# Exploring a minibinder interface on an FHA domain protein from Agromyces

The target was an FHA domain-containing protein from Agromyces, and the sequence used may represent just one domain of it. The binding site lay mostly on β-strands, with a few adjoining loop residues. The binder was a 72-residue minibinder. All structures and outcomes here came from computer predictions, and none was tested experimentally.

Target sequence: MVFGSGLVGRNPVAQPGEHFDHLVQIADRTLSVSKTHLEFGEHDGILWVADRFSGNGTIVRRPDDGALRCEPGRRYLVPRGSRVELASQFFEVG

Starting binder sequence: SEELFRELERRARERAKEIFAGDAEEIERAEPIRQRLPLGPDGVLYVFPFPYLDAEDGEPKQVISVYLIKRQ

The two are predicted to dock like this:
Amino acid sequence: MVFGSGLVGRNPVAQPGEHFDHLVQIADRTLSVSKTHLEFGEHDGILWVADRFSGNGTIVRRPDDGALRCEPGRRYLVPRGSRVELASQFFEVG
Amino acid sequence: SEELFRELERRARERAKEIFAGDAEEIERAEPIRQRLPLGPDGVLYVFPFPYLDAEDGEPKQVISVYLIKRQ
């Protein structure tokens, strides 16, 4: 079975008709991270993220490009060395 | 493999301590809820959230490292 994508948020929920292989909760006592904040997947061995119309947005910091505020729904590759910021939280790609 | 999982955890912990050097002792003691998420035709996304208590303001924080690794 091939696993294609997932959601990240405080309490992520797929919309009717959507399928996601992973629902990943992150703790956020500040409530700045949206319930369903971003989606993620893989393309040619590289992680990508897409903002799911989050309240505070998603910022992608790639090693060579500096910071980019994501357009909602658009996929951004996040290779090794990237940081993905979800409001007050972030993750780094190693 | 379990060896890879442990090595990636070690790297993630060292990275977290580098990011928040003032909290290094708490991060060293942290037990991350490690995740292994199959992703793509031959990949696994390894996730390491290191929860800790910020020494400066006392608020719970976390440092999250992820690694997308191709299965052999």
């Amino acid at each position: 079975m091939v696993f294609g994508s997932g959601l990240v948020g405080r309490n992520p929920v797929a919309q009717p008709g959507e399928h996601f292989d992973h629902l990943v909760q992150i703790a956020d006592r500040t409530l700045s991270v949206s319930k369903t904040h971003l989606e993620f997947g893989e393309h040619d061995g590289i992680l990508w993220v897409a903002d799911r119309f989050s309240g505070n947005g998603t910022i992608v910091r790639r090693p060579d490009d500096g910071a980019l505020r994501c357009e909602p729904g658009r996929r951004y590759l996040v290779p090794r060395g990237s940081r993905v910021e979800l409001a007050s939280q972030f993750f780094e790609v190693g | 493999s379990e060896e890879l999982f442990r090595e990636l955890e070690r790297r993630a912990r060292e990275r977290a301590k580098e990011i928040f050097a003032g909290d290094a002792e708490e991060i060293e003691r942290a037990e991350p809820i490690r995740q292994r998420l199959p992703l793509g035709p031959d990949g696994v996304l390894y996730v390491f959230p290191f929860p800790y208590l910020d020494a400066e303001d006392g608020e719970p924080k976390q440092v999250i490292s992820v690694y997308l690794i191709k299965r052999q």

In the starting model, the binder's third strand paired with the target's backbone at Glu92 and Gly94. Its first strand ran past target His22 and Phe40, its second met Phe40 and Leu47, and its first helix reached toward Arg83 and Glu92. Each trial made one or more substitutions in the running best, the top design up to that point, and was compared with it.

## The patch from target Phe40 to Leu47

I'd call the first trial, p.Leu68Asp, a heavy loser for predicted binding. Leu68, on the binder's third strand, had rested against target Glu42, Gly45, Ile46 and Leu47. With aspartate there, the model could not place the binder reliably. A short, negatively charged side chain probably made a poor neighbor for both the hydrophobic residues and the acidic Glu42.

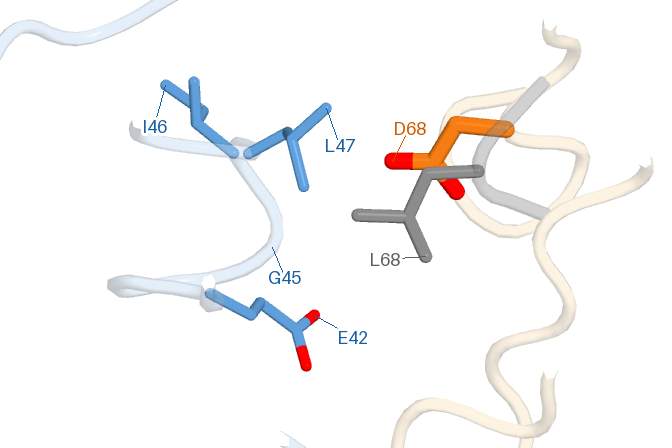
Close-up of p.Leu68Asp with target Glu42, Gly45, Ile46 and Leu47, showing the old side chain in gray, the new one in orange and target residues in blue. Each close-up shows one of several predicted models, with close polar atoms joined by dashes; the description keeps to bonds found in a majority of the models.

It seemed that p.Leu39Ser, placed in the running best, was very unfavorable to predicted binding. Leu39, on the binder's first strand, had covered target Phe40, Gly41 and Glu42, whereas the serine variant had no dependable binding mode. Serine is small and polar, and presumably could not replace that nonpolar cover.

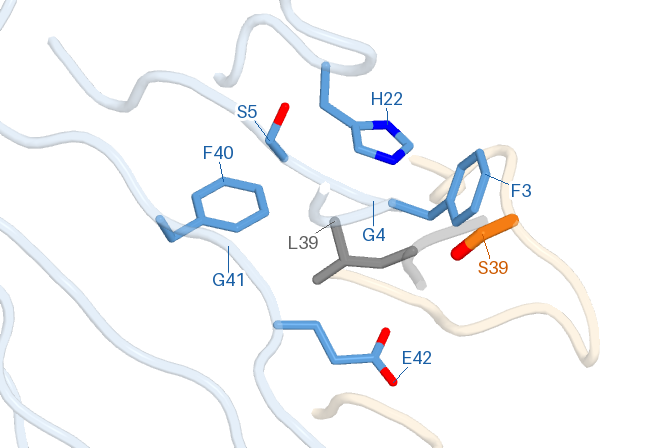
Close-up of p.Leu39Ser with target Phe40, Gly41 and Glu42.

Modeling suggested that, upon p.Leu39Trp, the binder lost much of its affinity. Leucine's contacts with target Phe40 through Glu42 gave way to an uncertain complex. Tryptophan offers plenty of hydrophobic surface, so the likelier problem was fitting its large, rigid rings into the space.

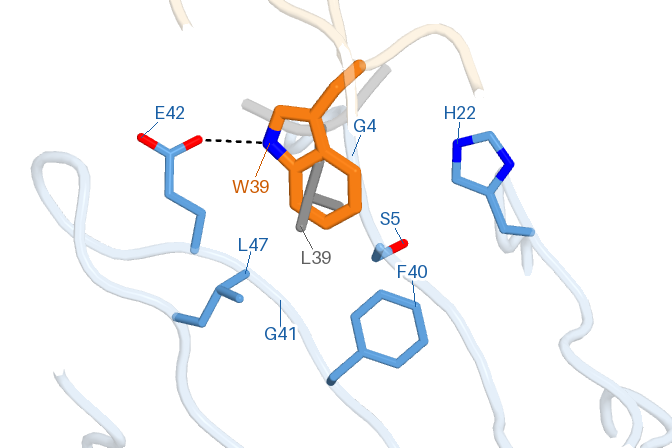
Close-up of p.Leu39Trp with target Phe40, Gly41, Glu42 and Leu47.

With p.Leu68Ser installed, the design was predicted to be a far inferior binder. Serine only grazed target Gly45, giving up leucine's contacts with Glu42, Ile46 and Leu47. Nearby, binder Val66 came away from target Val93, although Leu39 picked up target Gly4. Even without a charge, a small polar residue apparently left this patch poorly covered.

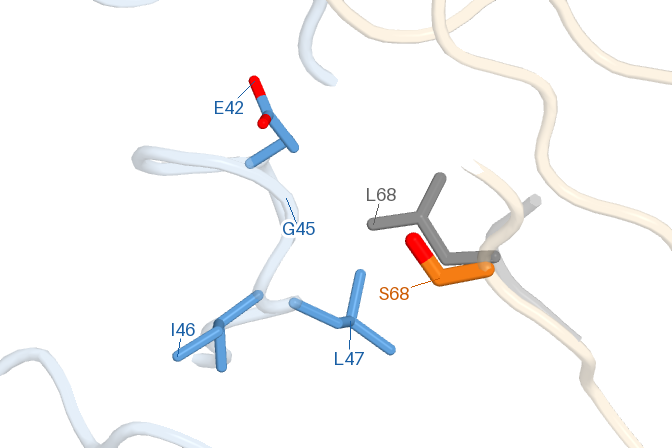
Close-up of p.Leu68Ser with target Glu42, Gly45, Ile46 and Leu47.

Next came p.Gly43His, and relative to the running best, predicted binding improved. Gly43, on the binder's second strand, had made no lasting contact with the target. Histidine hydrogen-bonded to target Glu42 and lay against Glu42 and Gly45, while binder Leu39 lost touch with target Gly41. The ring seemed to use a vacant spot and give the carboxylate a polar partner. This design became the running best.

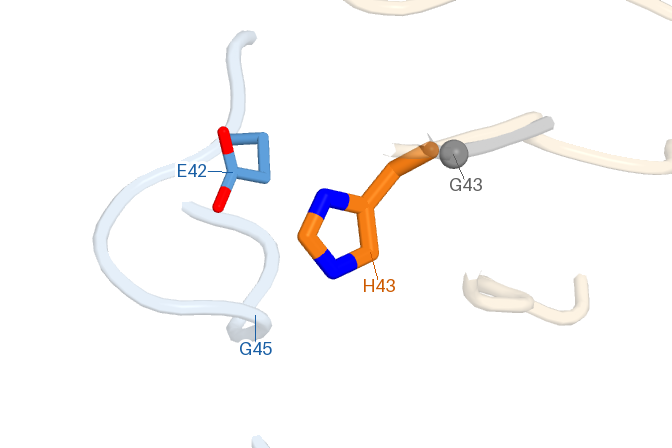
Close-up of p.Gly43His with target Glu42 and Gly45.

## Around target His22, Glu42 and Glu92

Following p.Leu37Glu and p.Pro38Leu together, the binder was expected to bind much more weakly. On its first strand, Leu37 had leaned on target His22. Glutamate kept that contact, added a hydrogen bond to it and reached target Val24, while Leu38 preserved proline's backbone hydrogen bond to His22. Elsewhere, binder His43 lost its hydrogen bond to target Glu42. The richer local contacts did not explain the drop, and neither substitution could be blamed alone.

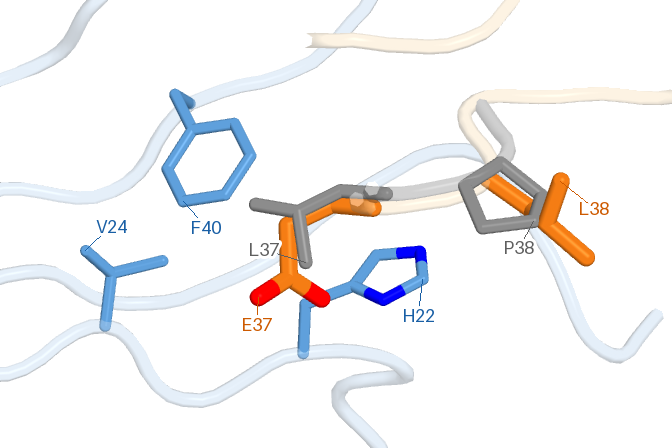
Close-up of p.Leu37Glu and p.Pro38Leu with target His22, Val24 and Phe40.

I'd call the pairing of p.His43Lys and p.Gln62Glu a big loser for predicted binding. Lysine still lay against target Glu42 and Gly45, but lacked histidine's hydrogen bond. On the binder's third strand, Gln62 had hydrogen-bonded to target Gln89 and the backbone of Ala27, whereas glutamate merely brushed Gln89 and Phe90. Glutamate cannot donate hydrogen bonds as glutamine's amide does, which may have mattered, though either change could have driven the loss.

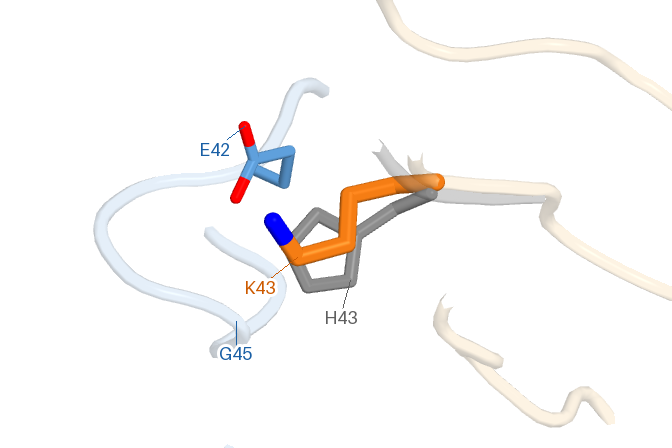
Close-up of p.His43Lys with target Glu42 and Gly45.

It seemed that p.Leu68Gln was unfavorable to predicted binding, though the setback was milder than with aspartate or serine. Glutamine traded leucine's packing for hydrogen bonds to the backbone of target Gly45 and Leu47. Binder His43 also let go of target Glu42, and binder Leu45 of target Leu47. The longer, neutral side chain apparently salvaged something, but its polar bonds did not make up for the hydrophobic contact.

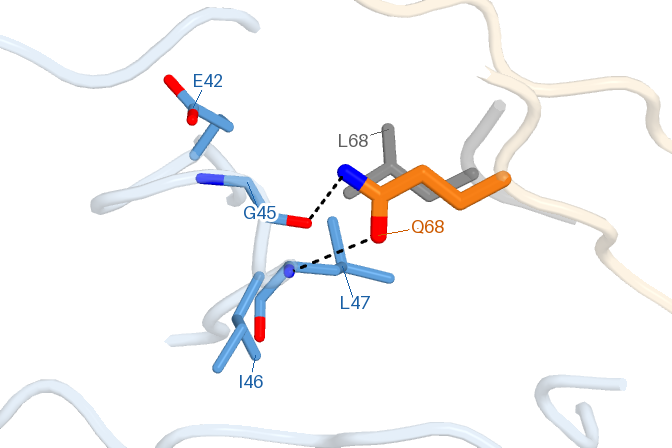
Close-up of p.Leu68Gln with target Glu42, Gly45, Ile46 and Leu47.

Modeling suggested that, upon p.Ile19Trp plus p.Leu37Thr, the binder lost a great deal of affinity. Ile19, in its first helix, had only skimmed target Arg83 and Glu92, while tryptophan lay against Arg83 and hydrogen-bonded to Glu92. Threonine kept leucine's contact with target His22, but binder Leu45 separated from target Leu47. The contacts offered no clear cause for so large a fall, and the two substitutions were not tested apart.

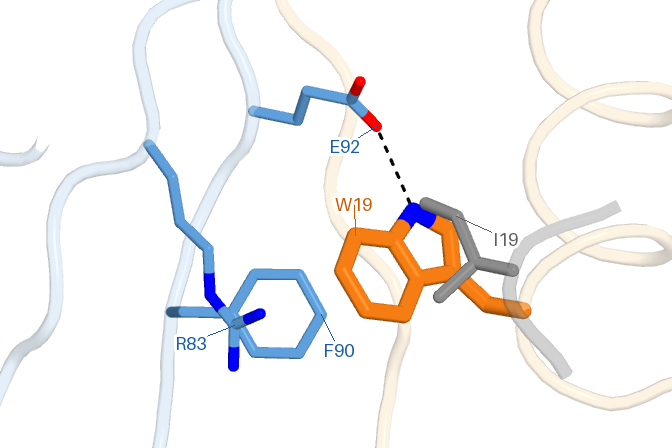
Close-up of p.Ile19Trp with target Arg83, Phe90 and Glu92.

## The binder's strands over target Phe40

With p.Leu39Arg installed, the design was modeled as a much poorer binder. In the running best, Leu39 touched target Phe40 and Glu42, and replacing it left no trustworthy complex. Arginine might seem a natural partner for Glu42, but its long, charged side chain probably suited the space less well than a compact hydrocarbon.

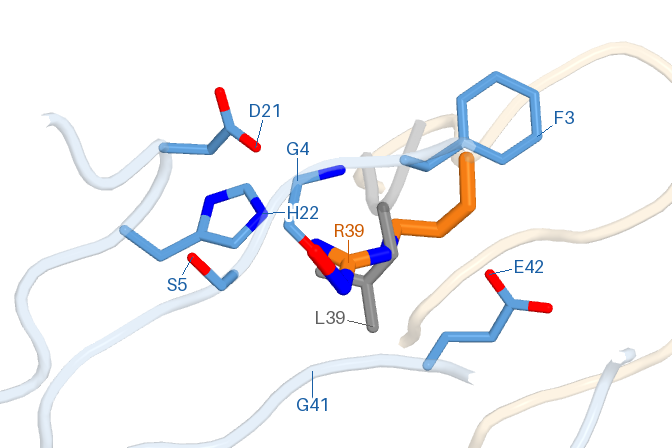
Close-up of p.Leu39Arg with target Gly4, His22, Gly41 and Glu42.

Under the combination of p.Leu37Gln and p.Leu39Val, predicted binding deteriorated sharply. The binder's two leucines had contacted target His22, Phe40 and Glu42, and without them the model found no convincing arrangement. Glutamine added polarity and valine shortened the reach, so either could have undermined the first strand's fit.

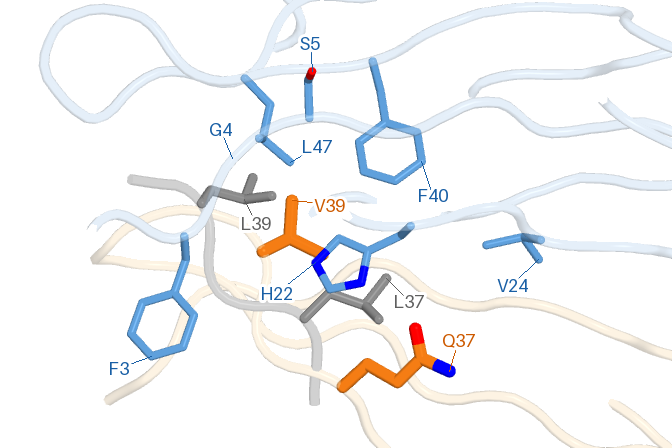
Close-up of p.Leu39Val and p.Leu37Gln with target His22, Val24, Phe40 and Leu47.

Following p.Leu45Thr together with p.Leu68Gly, the binder was predicted to bind far more weakly. Leu45, on its second strand, had sat against target Phe40 and Leu47, and Leu68 had met Leu47 as well. The variant's position on the target was uncertain. Stripping so much hydrophobic surface from one area was a plausible cause, but since other Leu68 substitutions had hurt on their own, this said little about threonine.

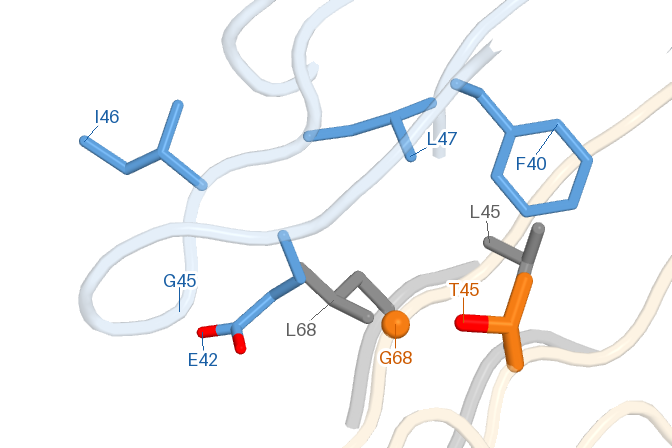
Close-up of p.Leu68Gly and p.Leu45Thr with target Phe40, Glu42, Ile46 and Leu47.

I'd call p.Leu39Ala a loser for predicted binding, by a smaller margin than the earlier changes at this position. Alanine gave up leucine's packing on target Phe40 and Glu42 and made only glancing contact with Phe3, Gly4 and Glu42. Binder Gly40 gained a backbone hydrogen bond with target Phe3. A methyl group perhaps avoided both crowding and unwanted polarity, while leaving the space underfilled.

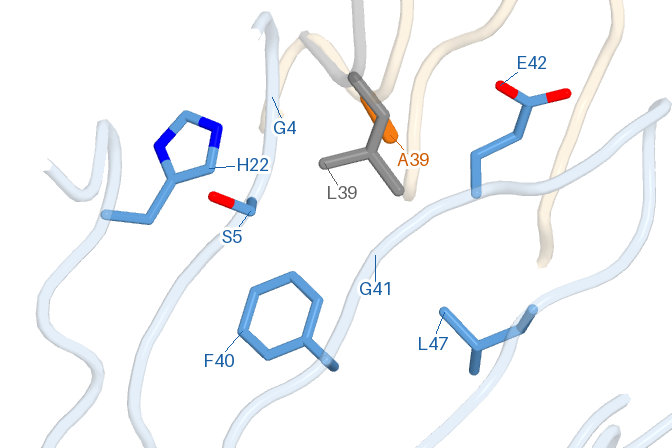
Close-up of p.Leu39Ala with target Gly4, Phe40, Gly41 and Glu42.

It seemed that p.Leu39His was strongly unfavorable to predicted binding. Where leucine had met target Phe40 and Glu42, histidine yielded no reliable placement. Although fairly close to leucine in size, it is flat and polar, which suggested that volume alone did not satisfy this position.

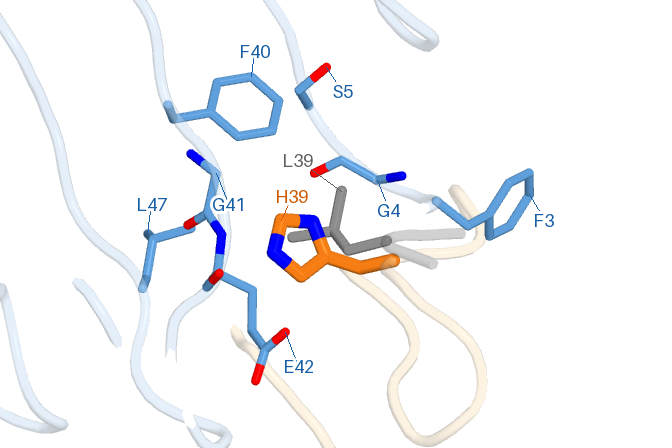
Close-up of p.Leu39His with target Phe40, Gly41, Glu42 and Leu47.

## The target's Glu92 strand and the His22 side

Modeling suggested that, upon p.Tyr67Arg, the binder gained affinity. Tyr67, on its third strand, had rested on target Gly94. Arginine kept that contact and formed a salt bridge with target Glu92, which lost its bridge to binder Arg15. Binder Ser65 also hydrogen-bonded to Glu92, and Ile19 settled against it. The gain may have come from this closer gathering of partners around the carboxylate, and the design became the running best.

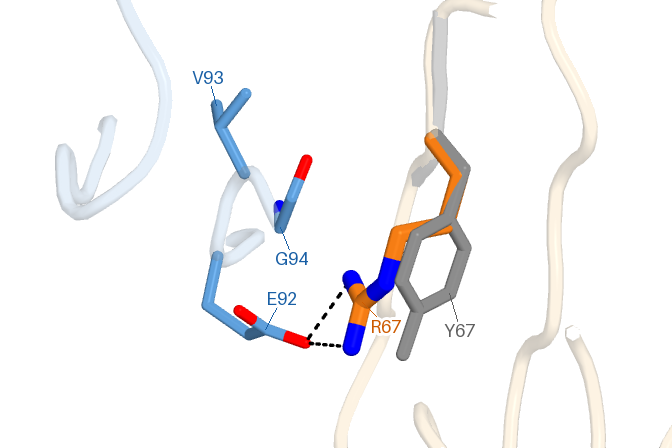
Close-up of p.Tyr67Arg with target Glu92, Val93 and Gly94.

With p.Leu37Asn installed, the design was expected to be a far inferior binder. Leucine had lain against target His22, and the asparagine variant could not be placed with confidence. Here position 37 changed alone, suggesting that a short polar amide was a poor stand-in for leucine's nonpolar surface.

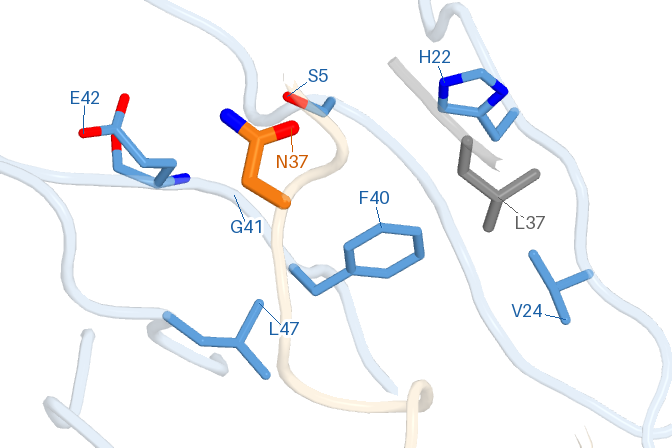
Close-up of p.Leu37Asn, with the variant laid onto the earlier design's pose, beside target His22, Val24 and Phe40.

The next trial combined p.Pro49Ile with the reversion p.Arg67Tyr, and predicted binding improved over the running best. Pro49, on the binder's second strand, had made no consistent target contact, and isoleucine only just reached target Gln25. Tyr67 stayed on target Gly94, while target Glu92 lost its bonds to binder Arg67 and Ser65 and regained its salt bridge with Arg15. Binder Gln62 also settled against target Gln89.

This design became the running best. It differed only by Ile49 from the one that p.Tyr67Arg had beaten, pointing to isoleucine as the helpful change. Its faint contact explained little, but replacing proline, which lacks a backbone NH, may have steadied the strand.

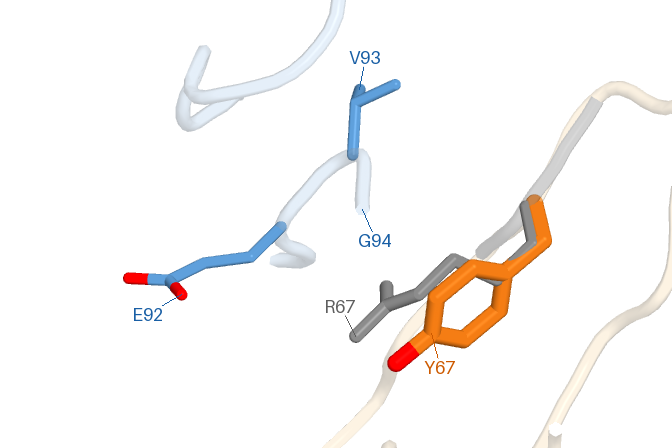
Close-up of p.Arg67Tyr with target Glu92, Val93 and Gly94.

Following p.Leu39Arg in this newer background, the binder was predicted to bind much more weakly. Leucine's packing here had been on target Glu42. Arginine instead lay against target Gly4 and hydrogen-bonded to its backbone, forming no salt bridge with Glu42. Binder Leu45 lost target Leu47, and Gln62 lost its packing on target Gln89, suggesting that the disturbance spread across the interface.

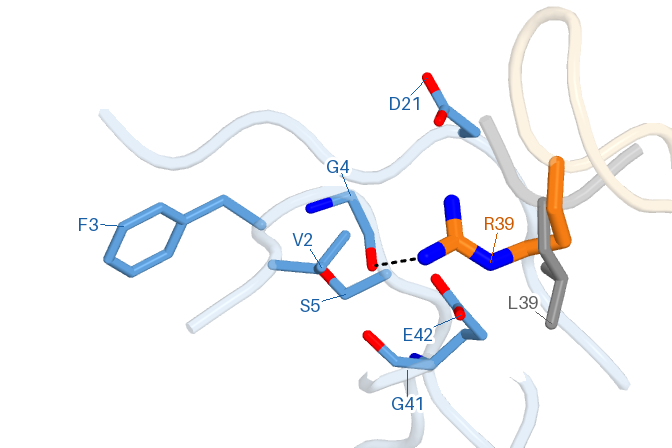
Close-up of p.Leu39Arg with target Phe3, Gly4, Gly41 and Glu42.

I'd call p.Leu37Ile a loser for predicted binding, though less severely than asparagine. Isoleucine kept the contact with target His22 and added Phe40, but binder Ile19 came off target Glu92 and Leu68 off target Glu42. Branching closer to the backbone may have shifted the binder enough to loosen those more distant contacts.

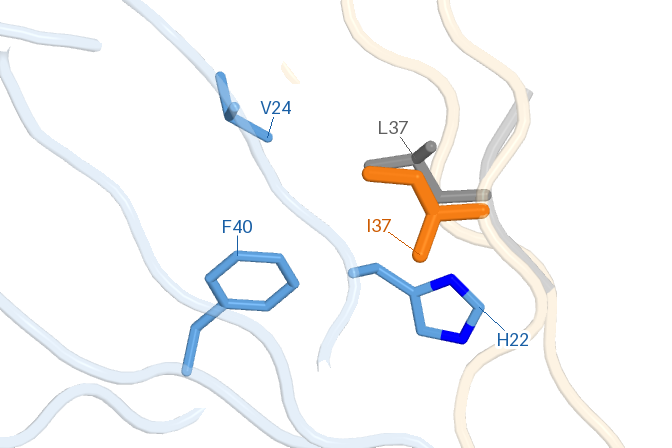
Close-up of p.Leu37Ile with target His22, Val24 and Phe40.

## What this target wanted from a binder

The overall best design carried p.Gly43His and p.Pro49Ile, with tyrosine back at position 67. It was predicted to bind far better than the starting design, through a confidently modeled interface.

Final binder sequence: SEELFRELERRARERAKEIFAGDAEEIERAEPIRQRLPLGPDHVLYVFIFPYLDAEDGEPKQVISVYLIKRQ

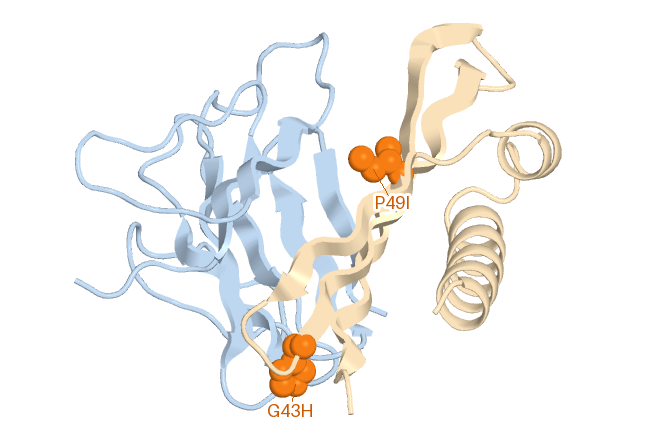
The whole final complex, with the target in pale blue, the binder in pale orange and side chains that differ from the start as orange spheres.

The predictions favored leucine at binder positions 37, 39 and 68: against target His22, beside Glu42, and over Gly45 through Leu47, respectively. Every design that replaced one of them fared worse. Shape seemed to matter along with hydrophobicity, since even isoleucine fell short at 37, as did alanine and tryptophan at 39.

On the binder's third strand, Ile64 and Val66 paired with the target's backbone at Glu92 and Gly94 and covered Ile26, Phe91 and Val93, although neither was varied. Binder Leu45 supplied nonpolar contact with target Phe40 and Leu47, and Gln62 supplied an amide for target Ala27 and Gln89. Both were changed only in paired substitutions, so the case for keeping them was less direct.

Around that core, the predictions favored histidine at binder position 43 to hydrogen-bond with target Glu42, isoleucine over proline at 49, and an arginine within reach of target Glu92, from position 15 or 67. Arg67 was never tried alongside Ile49. Above all, the models argued against shrinking the key leucines or replacing them with polar, charged or bulky residues, even when the exchange offered a new hydrogen bond.